# Design review: a minibinder against molybdenum cofactor guanylyltransferase

The surface covered by this 89-residue minibinder was a largely nonpolar patch of helix, strand and loop on molybdenum cofactor guanylyltransferase from Kordiimonas sp. All structures and binding effects described here were predicted by computation, and none was measured in a laboratory.

Target sequence, possibly one domain of the enzyme: MLSSLPHSGCLGVILAGGASRRMGHDKATLPWGNSTLLDHMRALLFKAGVDRVVILGKPDVEDGVADETPFSGPVPALLSYLRAAGAGQRHVVVPIDMPYLSPALLAPLASVTHWTRYDGYVFPFTAIGGEIVSGSGPRLRDLLSANKATLLTVPAFADRAFRNLNHLGDLPYSHPAHANERCCQ

Starting binder: MSKLEKLVKKLLKSDDDEAAKELLKFLQKHGFFKKQSKDEDFQIDILKEAKEEAKEVGSSEQQIKEFLILIENLAANKSKEKFEKILKE

Modelled complex:
Amino acid sequence: MLSSLPHSGCLGVILAGGASRRMGHDKATLPWGNSTLLDHMRALLFKAGVDRVVILGKPDVEDGVADETPFSGPVPALLSYLRAAGAGQRHVVVPIDMPYLSPALLAPLASVTHWTRYDGYVFPFTAIGGEIVSGSGPRLRDLLSANKATLLTVPAFADRAFRNLNHLGDLPYSHPAHANERCCQ
Amino acid sequence: MSKLEKLVKKLLKSDDDEAAKELLKFLQKHGFFKKQSKDEDFQIDILKEAKEEAKEVGSSEQQIKEFLILIENLAANKSKEKFEKILKE
Repeated sequence: MLSSLPHSGCLGVILAGGASRRMGHDKATLPWGNSTLLDHMRALLFKAGVDRVVILGKPDVEDGVADETPFSGPVPALLSYLRAAGAGQRHVVVPIDMPYLSPALLAPLASVTHWTRYDGYVFPFTAIGGEIVSGSGPRLRDLLSANKATLLTVPAFADRAFRNLNHLGDLPYSHPAHANERCCQ
Repeated sequence: MSKLEKLVKKLLKSDDDEAAKELLKFLQKHGFFKKQSKDEDFQIDILKEAKEEAKEVGSSEQQIKEFLILIENLAANKSKEKFEKILKE
């Protein structure tokens, strides 16, 4: 498997499986500028210092990996992947639908060696492969808490970066109605 | 004002890459960024992008404060006490 060998750097993981429910099937192929949303998300991770990007839940693309538990949500898919990864392998995990993230927000997550997230947000986060403590509940927040994710502070200038695409409905435009919203929509 | 704060202020006023390179060199000297040729290009770009974002907030003093939060996040792996000492210099 692509992630079963030890890797000294940091991997990126884009969760592409469950995000299609609100916008039809495949957010990955939505236009974003002169490319696709998927390619945009890859570029963000590479600019943050990630060495390779795995696309979880979309086996038909470059570095795509099948979701062993389709439609079961992001936690089972991620756990299966991380447990198969080399022990200690660092991953920056993002959903396909957070295109407003910046390399400046992702770079700290690519540099840590322990589970880490931003205070107030589930995504993006750093996960460590190998032995994973299951959460007390079904949510990613439960998984992050069980694995003792530390918290980073969001700079005030970055308050809009954590927006999901699901509430805007369209790409690739800036819609004024959501320009002032906080990212916890 | 500490050396780090002066470098951040210089970056926020800068129109070229030299201030970002100077700040990066300082950060690398104190162990906050690894020195590798591949990573240095991305690290410069990270600092420059954050500069442009930080210039969109408040006063010059607030801009420095918010940029320092980013730098502290970059040091989260190991060097919280070291980062705090640098801020006191």

At the center of the site, binder I46, L70 and L74 covered the target helix carrying P103, A104, A107 and P108. Binder I69 and N73 lay along target L152 to P155, while E53, A54, V57 and E66 surrounded target F157. At the margins, binder K38 and F42 met target D51 and K47, respectively, and N77 reached target V112 and T113.

A script chose the changes, which are always to binder residues. Each step was compared with the template, meaning the best design up to that point.

## 1. E53->S/N73->W

E53->S/N73->W brought a large predicted loss, and the variant could not be placed on the target with confidence. E53, in binder helix 3, had rested against target F157. N73, in helix 4, had fitted against target P108 and L152 and hydrogen-bonded to the T153 backbone. Tryptophan may have been too bulky to preserve that arrangement, but the shortened side chain at 53 could also have contributed.

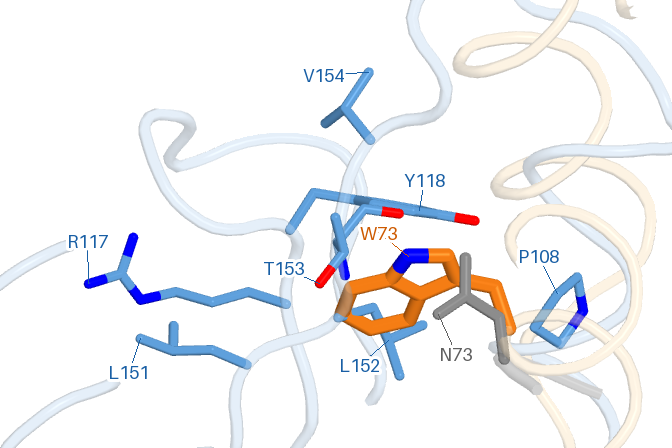
N73->W laid onto the template's pose near target P108, Y118, L152 and T153, with the old side chain gray, the new one orange and target residues blue. In every panel, a dashed line is a polar contact in that particular model; the description keeps to bonds found in a majority of the models.

## 2. N73->I/N77->S

A large predicted loss followed N73->I/N77->S, leaving no reliable pose. Isoleucine has no polar group to replace the side-chain hydrogen bonding of N73, whose partner had been the target T153 backbone. Serine has less reach than N77, a loop residue that had touched target V112 and bonded to T113. Both replacements of N73 thus accompanied large losses, although neither was tested alone.

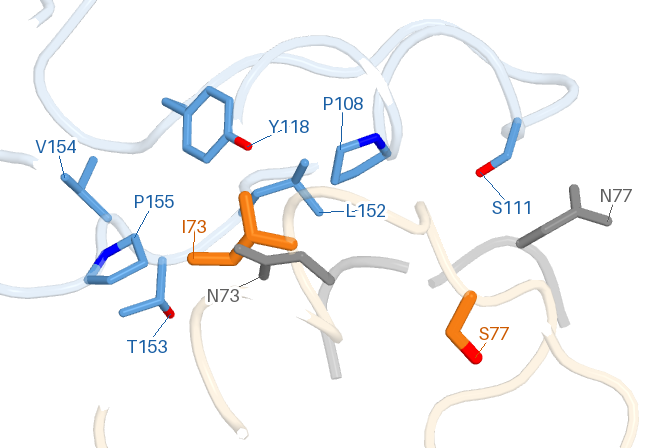
N73->I/N77->S laid onto the template's pose near target P108, S111, L152 and T153.

## 3. K34->P/E66->A

K34->P/E66->A gave a predicted gain and became the template. Position 34, in a binder loop, made no lasting target contact as either residue. In helix 4, A66 stayed against target F157 but gave up the glutamate's contact and backbone hydrogen bond with A156. Binder V57 now reached A156, and N77 traded a bond to target T113 for one to the S111 backbone.

Removing a charge beside the aromatic ring may have outweighed the lost bond, or proline may have stiffened the loop. The pairing left the cause open.

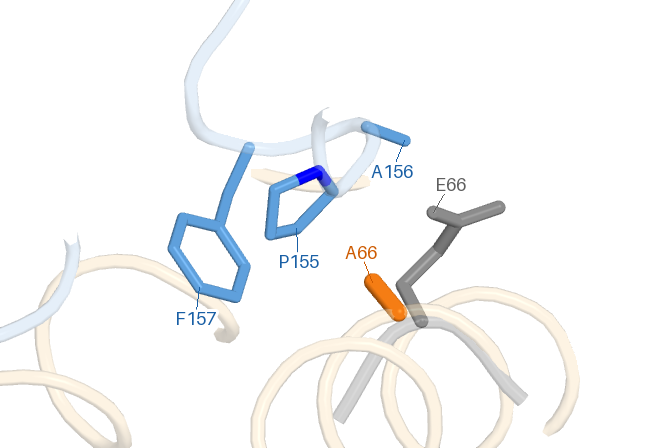
E66->A beside target P155, A156 and F157.

## 4. A54->E/L70->M

The outcome of A54->E/L70->M was a predicted loss. E54 touched target F157, as alanine had. M70 kept the leucine's contact with target A104 and extended to L105 and P155, while binder V57 left A156. Wider contact did not improve this design, perhaps because of the new charge beside F157 or the cost of ordering a flexible methionine.

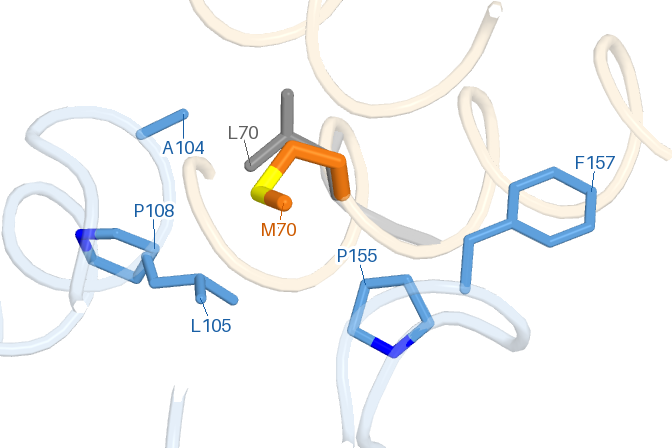
L70->M among target A104, L105, P108, P155 and F157.

## 5. I46->T

On its own, I46->T caused a large predicted loss, with no dependable placement of the binder. I46 had projected from helix 3 onto target P103, A104 and A107. Threonine is also branched, but it is smaller and carries a hydroxyl. It probably covered these nonpolar residues poorly while introducing a polar group with no partner.

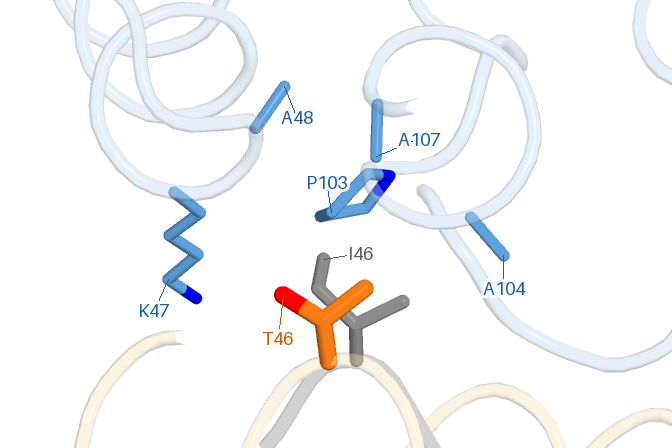
I46->T facing target P103, A104 and A107.

## 6. F67->L

F67->L left predicted binding essentially unchanged and was not kept. F67, in helix 4, had only grazed target F157, and leucine made no consistent contact. Contacts from binder A54, V57 and N77 to target F157, A156 and V112, respectively, also lapsed. These peripheral interactions apparently mattered little.

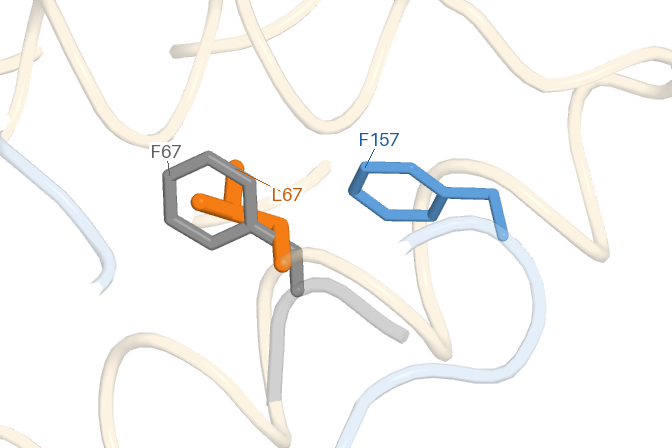
F67->L near target F157.

## 7. A54->E/A66->V

Combining A54->E/A66->V produced a large predicted loss. Both alanines had touched target F157, whereas E54 made no sustained contact and V66 met A156 instead. Binder E53 moved from F157 to target S102, V57 left A156, and L70 reached P155.

Larger side chains may have disturbed the fit around F157, and valine is also less suited to a helix than alanine. E54 had now appeared in two losses, but always with another change.

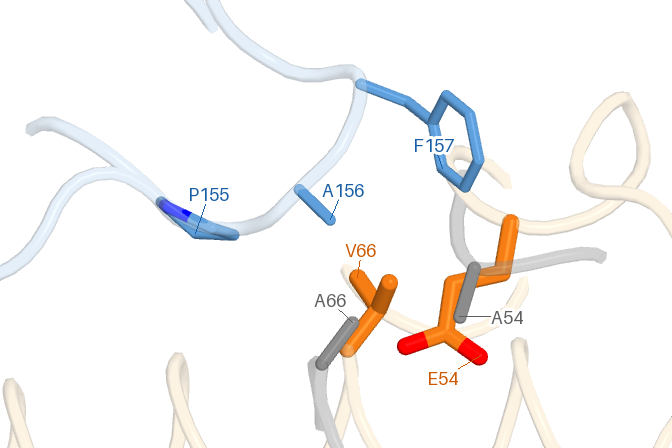
A54->E/A66->V around target P155, A156 and F157.

## 8. Q62->E/I69->L

With Q62->E/I69->L came a predicted loss. Both positions lay in helix 4. Residue 62 had no stable target contact before or after, and L69 touched target T153 and P155 just as isoleucine had. The contacts did not explain the result, leaving leucine's different branching and the added charge as possibilities.

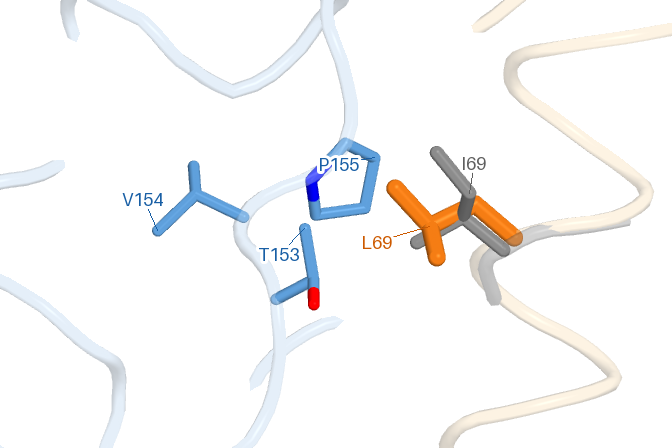
I69->L alongside target T153, V154 and P155.

## 9. K38->R/A50->V

K38->R/A50->V made no appreciable difference to the prediction, so the template stood. R38 preserved the binder loop's salt bridge to target D51 but lost lysine's contact with G49. A50 had skimmed target A104 and F157, and valine skimmed only A104.

Elsewhere, binder I46 left target P103, E53 and A54 left F157, E53 met A104, and L70 met P155. Either positive side chain seemed able to serve D51.

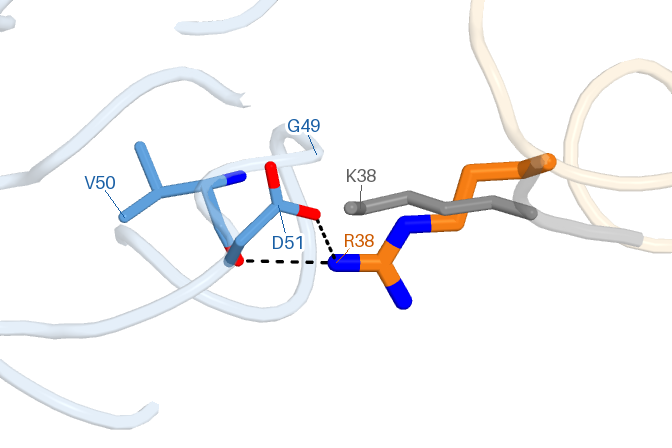
K38->R beside target G49, V50 and D51.

## 10. E49->S

The single change E49->S yielded a predicted gain and was carried forward. E49, in helix 3, had only brushed target K47 and P103. Serine settled against P103 and A104 and hydrogen-bonded to the A104 backbone. A small, neutral hydroxyl probably suited this spot near the start of the target helix better than a long acid.

The surroundings shifted too. Binder E53 reached target S102, L70 moved from A104 to P155, and A54 and V57 lost touch with F157 and A156, respectively.

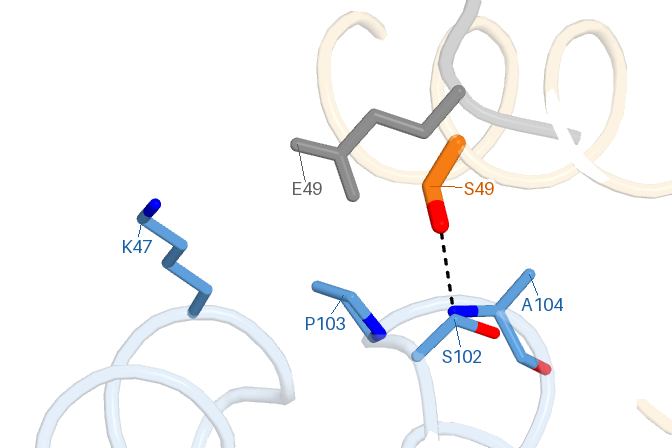
E49->S near target K47, S102, P103 and A104.

## 11. V57->A

V57->A delivered a predicted gain and entered the template. This binder loop residue touched target F157 both as valine and as alanine. Binder L70 exchanged F157 for target L105, and E53 lost its contacts with S102 and F157. A methyl group was evidently enough here and may have left the ring more room, though the contacts alone did not account for the improvement.

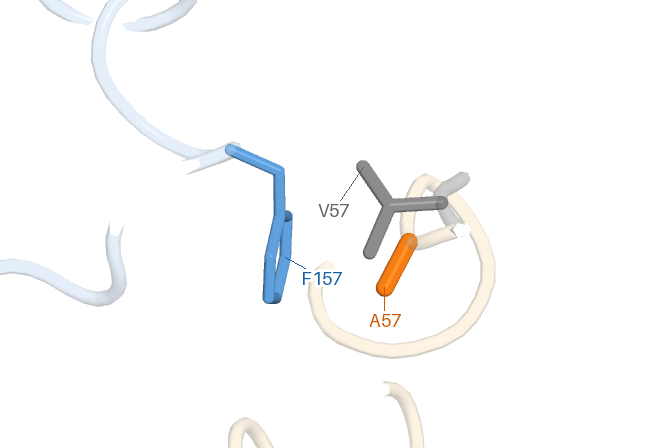
V57->A next to target F157.

## 12. K35->N/I69->V

For K35->N/I69->V the result was a predicted gain, and both changes were retained. Loop position 35 had no regular target contact in either form, while V69 maintained the contacts with target T153 and P155. Nearby in the loop, binder K38 regained its contact with target G49 and its salt bridge to D51, which had lapsed along the way.

Valine keeps isoleucine's branching close to the backbone, unlike the leucine of step 8, and may have fitted more neatly. N35 could equally have helped by repositioning K38.

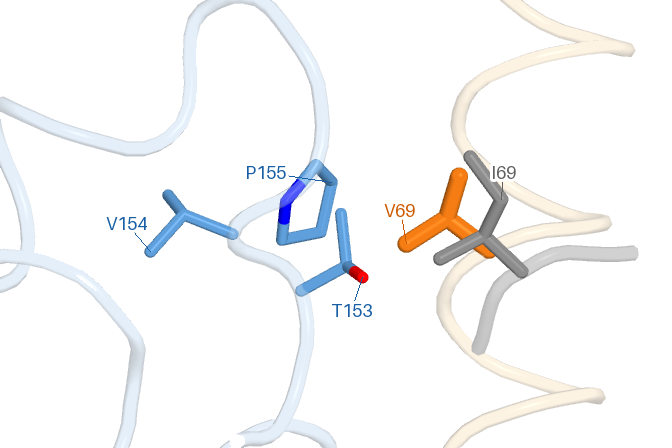
I69->V alongside target T153, V154 and P155.

## 13. S49->D

S49->D registered a predicted loss. Aspartate kept serine's contacts with target P103 and A104, including the backbone hydrogen bond, so the difference probably lay in its chemistry. A carboxylate is costly to pull out of water against a nonpolar surface. That reading also fitted step 10, where serine had improved on glutamate.

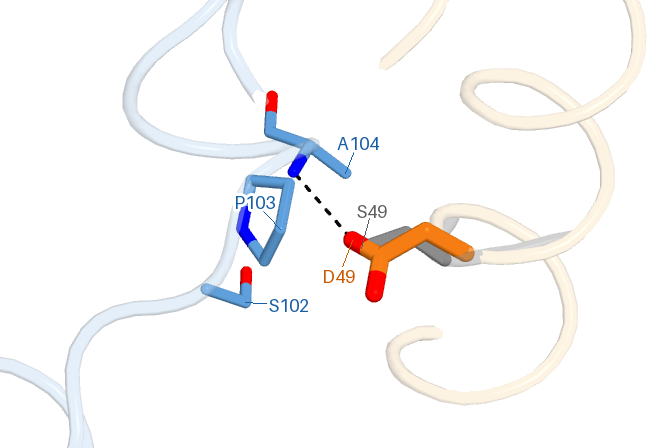
S49->D near target S102, P103 and A104.

## 14. F42->H/S49->D

F42->H/S49->D led to a large predicted loss. D49 made the same contacts as in step 13. F42, in helix 3, had lain against target A48 and G49, whereas histidine made only glancing contact along F46 to G49. Since D49 alone had cost less on the same template, the additional loss pointed to histidine. Its smaller, more polar ring probably covered this surface less well.

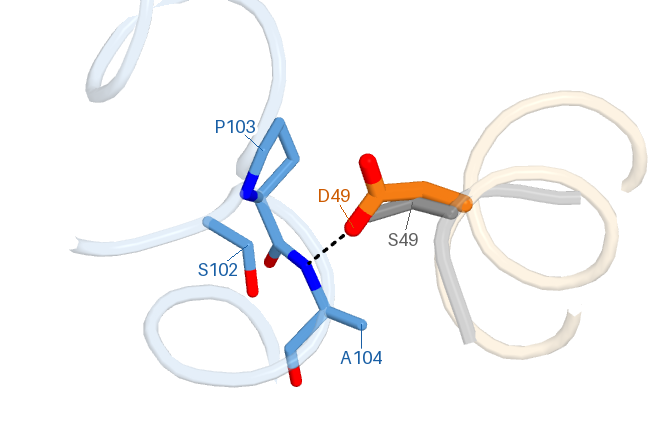
S49->D, one of this step's two changes, near target S102, P103 and A104.

## 15. E40->M

Predicted binding held level with E40->M, which was not adopted. Neither side chain at this helix 3 position engaged the target consistently, so the added nonpolar surface apparently had nothing to cover. Binder N77 lost its hydrogen bond to the target S111 backbone without evident cost.

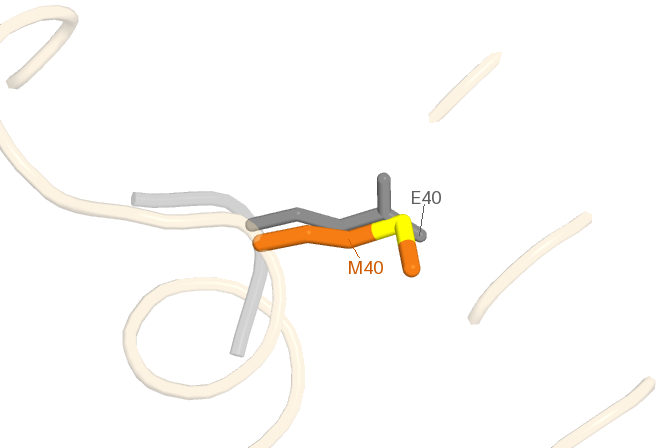
E40->M, with no target residue close enough to be drawn.

## The final design and what the target favored

The best design was the template from step 12, carrying K34->P/K35->N/E49->S/V57->A/E66->A/I69->V. It showed a large predicted gain over the start, and its interface was modelled with confidence.

Final binder: MSKLEKLVKKLLKSDDDEAAKELLKFLQKHGFFPNQSKDEDFQIDILKSAKEEAKEAGSSEQQIKAFLVLIENLAANKSKEKFEKILKE

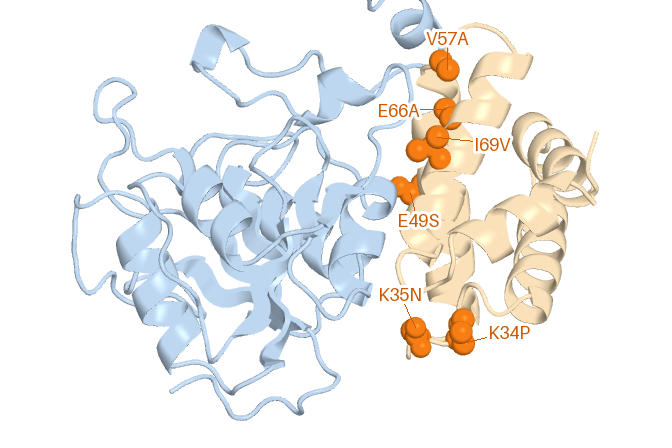
The whole final complex, with the target pale blue, the binder pale orange and side chains that differ from the start shown as orange spheres.

The predictions favored a nonpolar core, with binder I46, L70 and L74 covering target P103, A104, A107 and P108, and F42 covering A48 and G49. The evidence was clearest for I46 and F42, where smaller, more polar replacements were costly. L74 was never varied.

Polar residues were favored where they met the target backbone: a small, neutral serine at binder position 49 for A104 and, less certainly, asparagine at 73 for T153. In the final model, K38 paired with target D51, E53 hydrogen-bonded to S102, and N77 bonded to the S111 backbone, though that last bond appeared dispensable.

Along target T153 to F157, the predictions leaned toward compact side chains: alanine at binder position 57 and, on evidence from paired changes only, alanine at 54 and 66 and valine at 69. They argued against an acid at 49 and against added polarity at 42 or 46, and more tentatively against replacing N73 or adding bulk or charge beside target F157.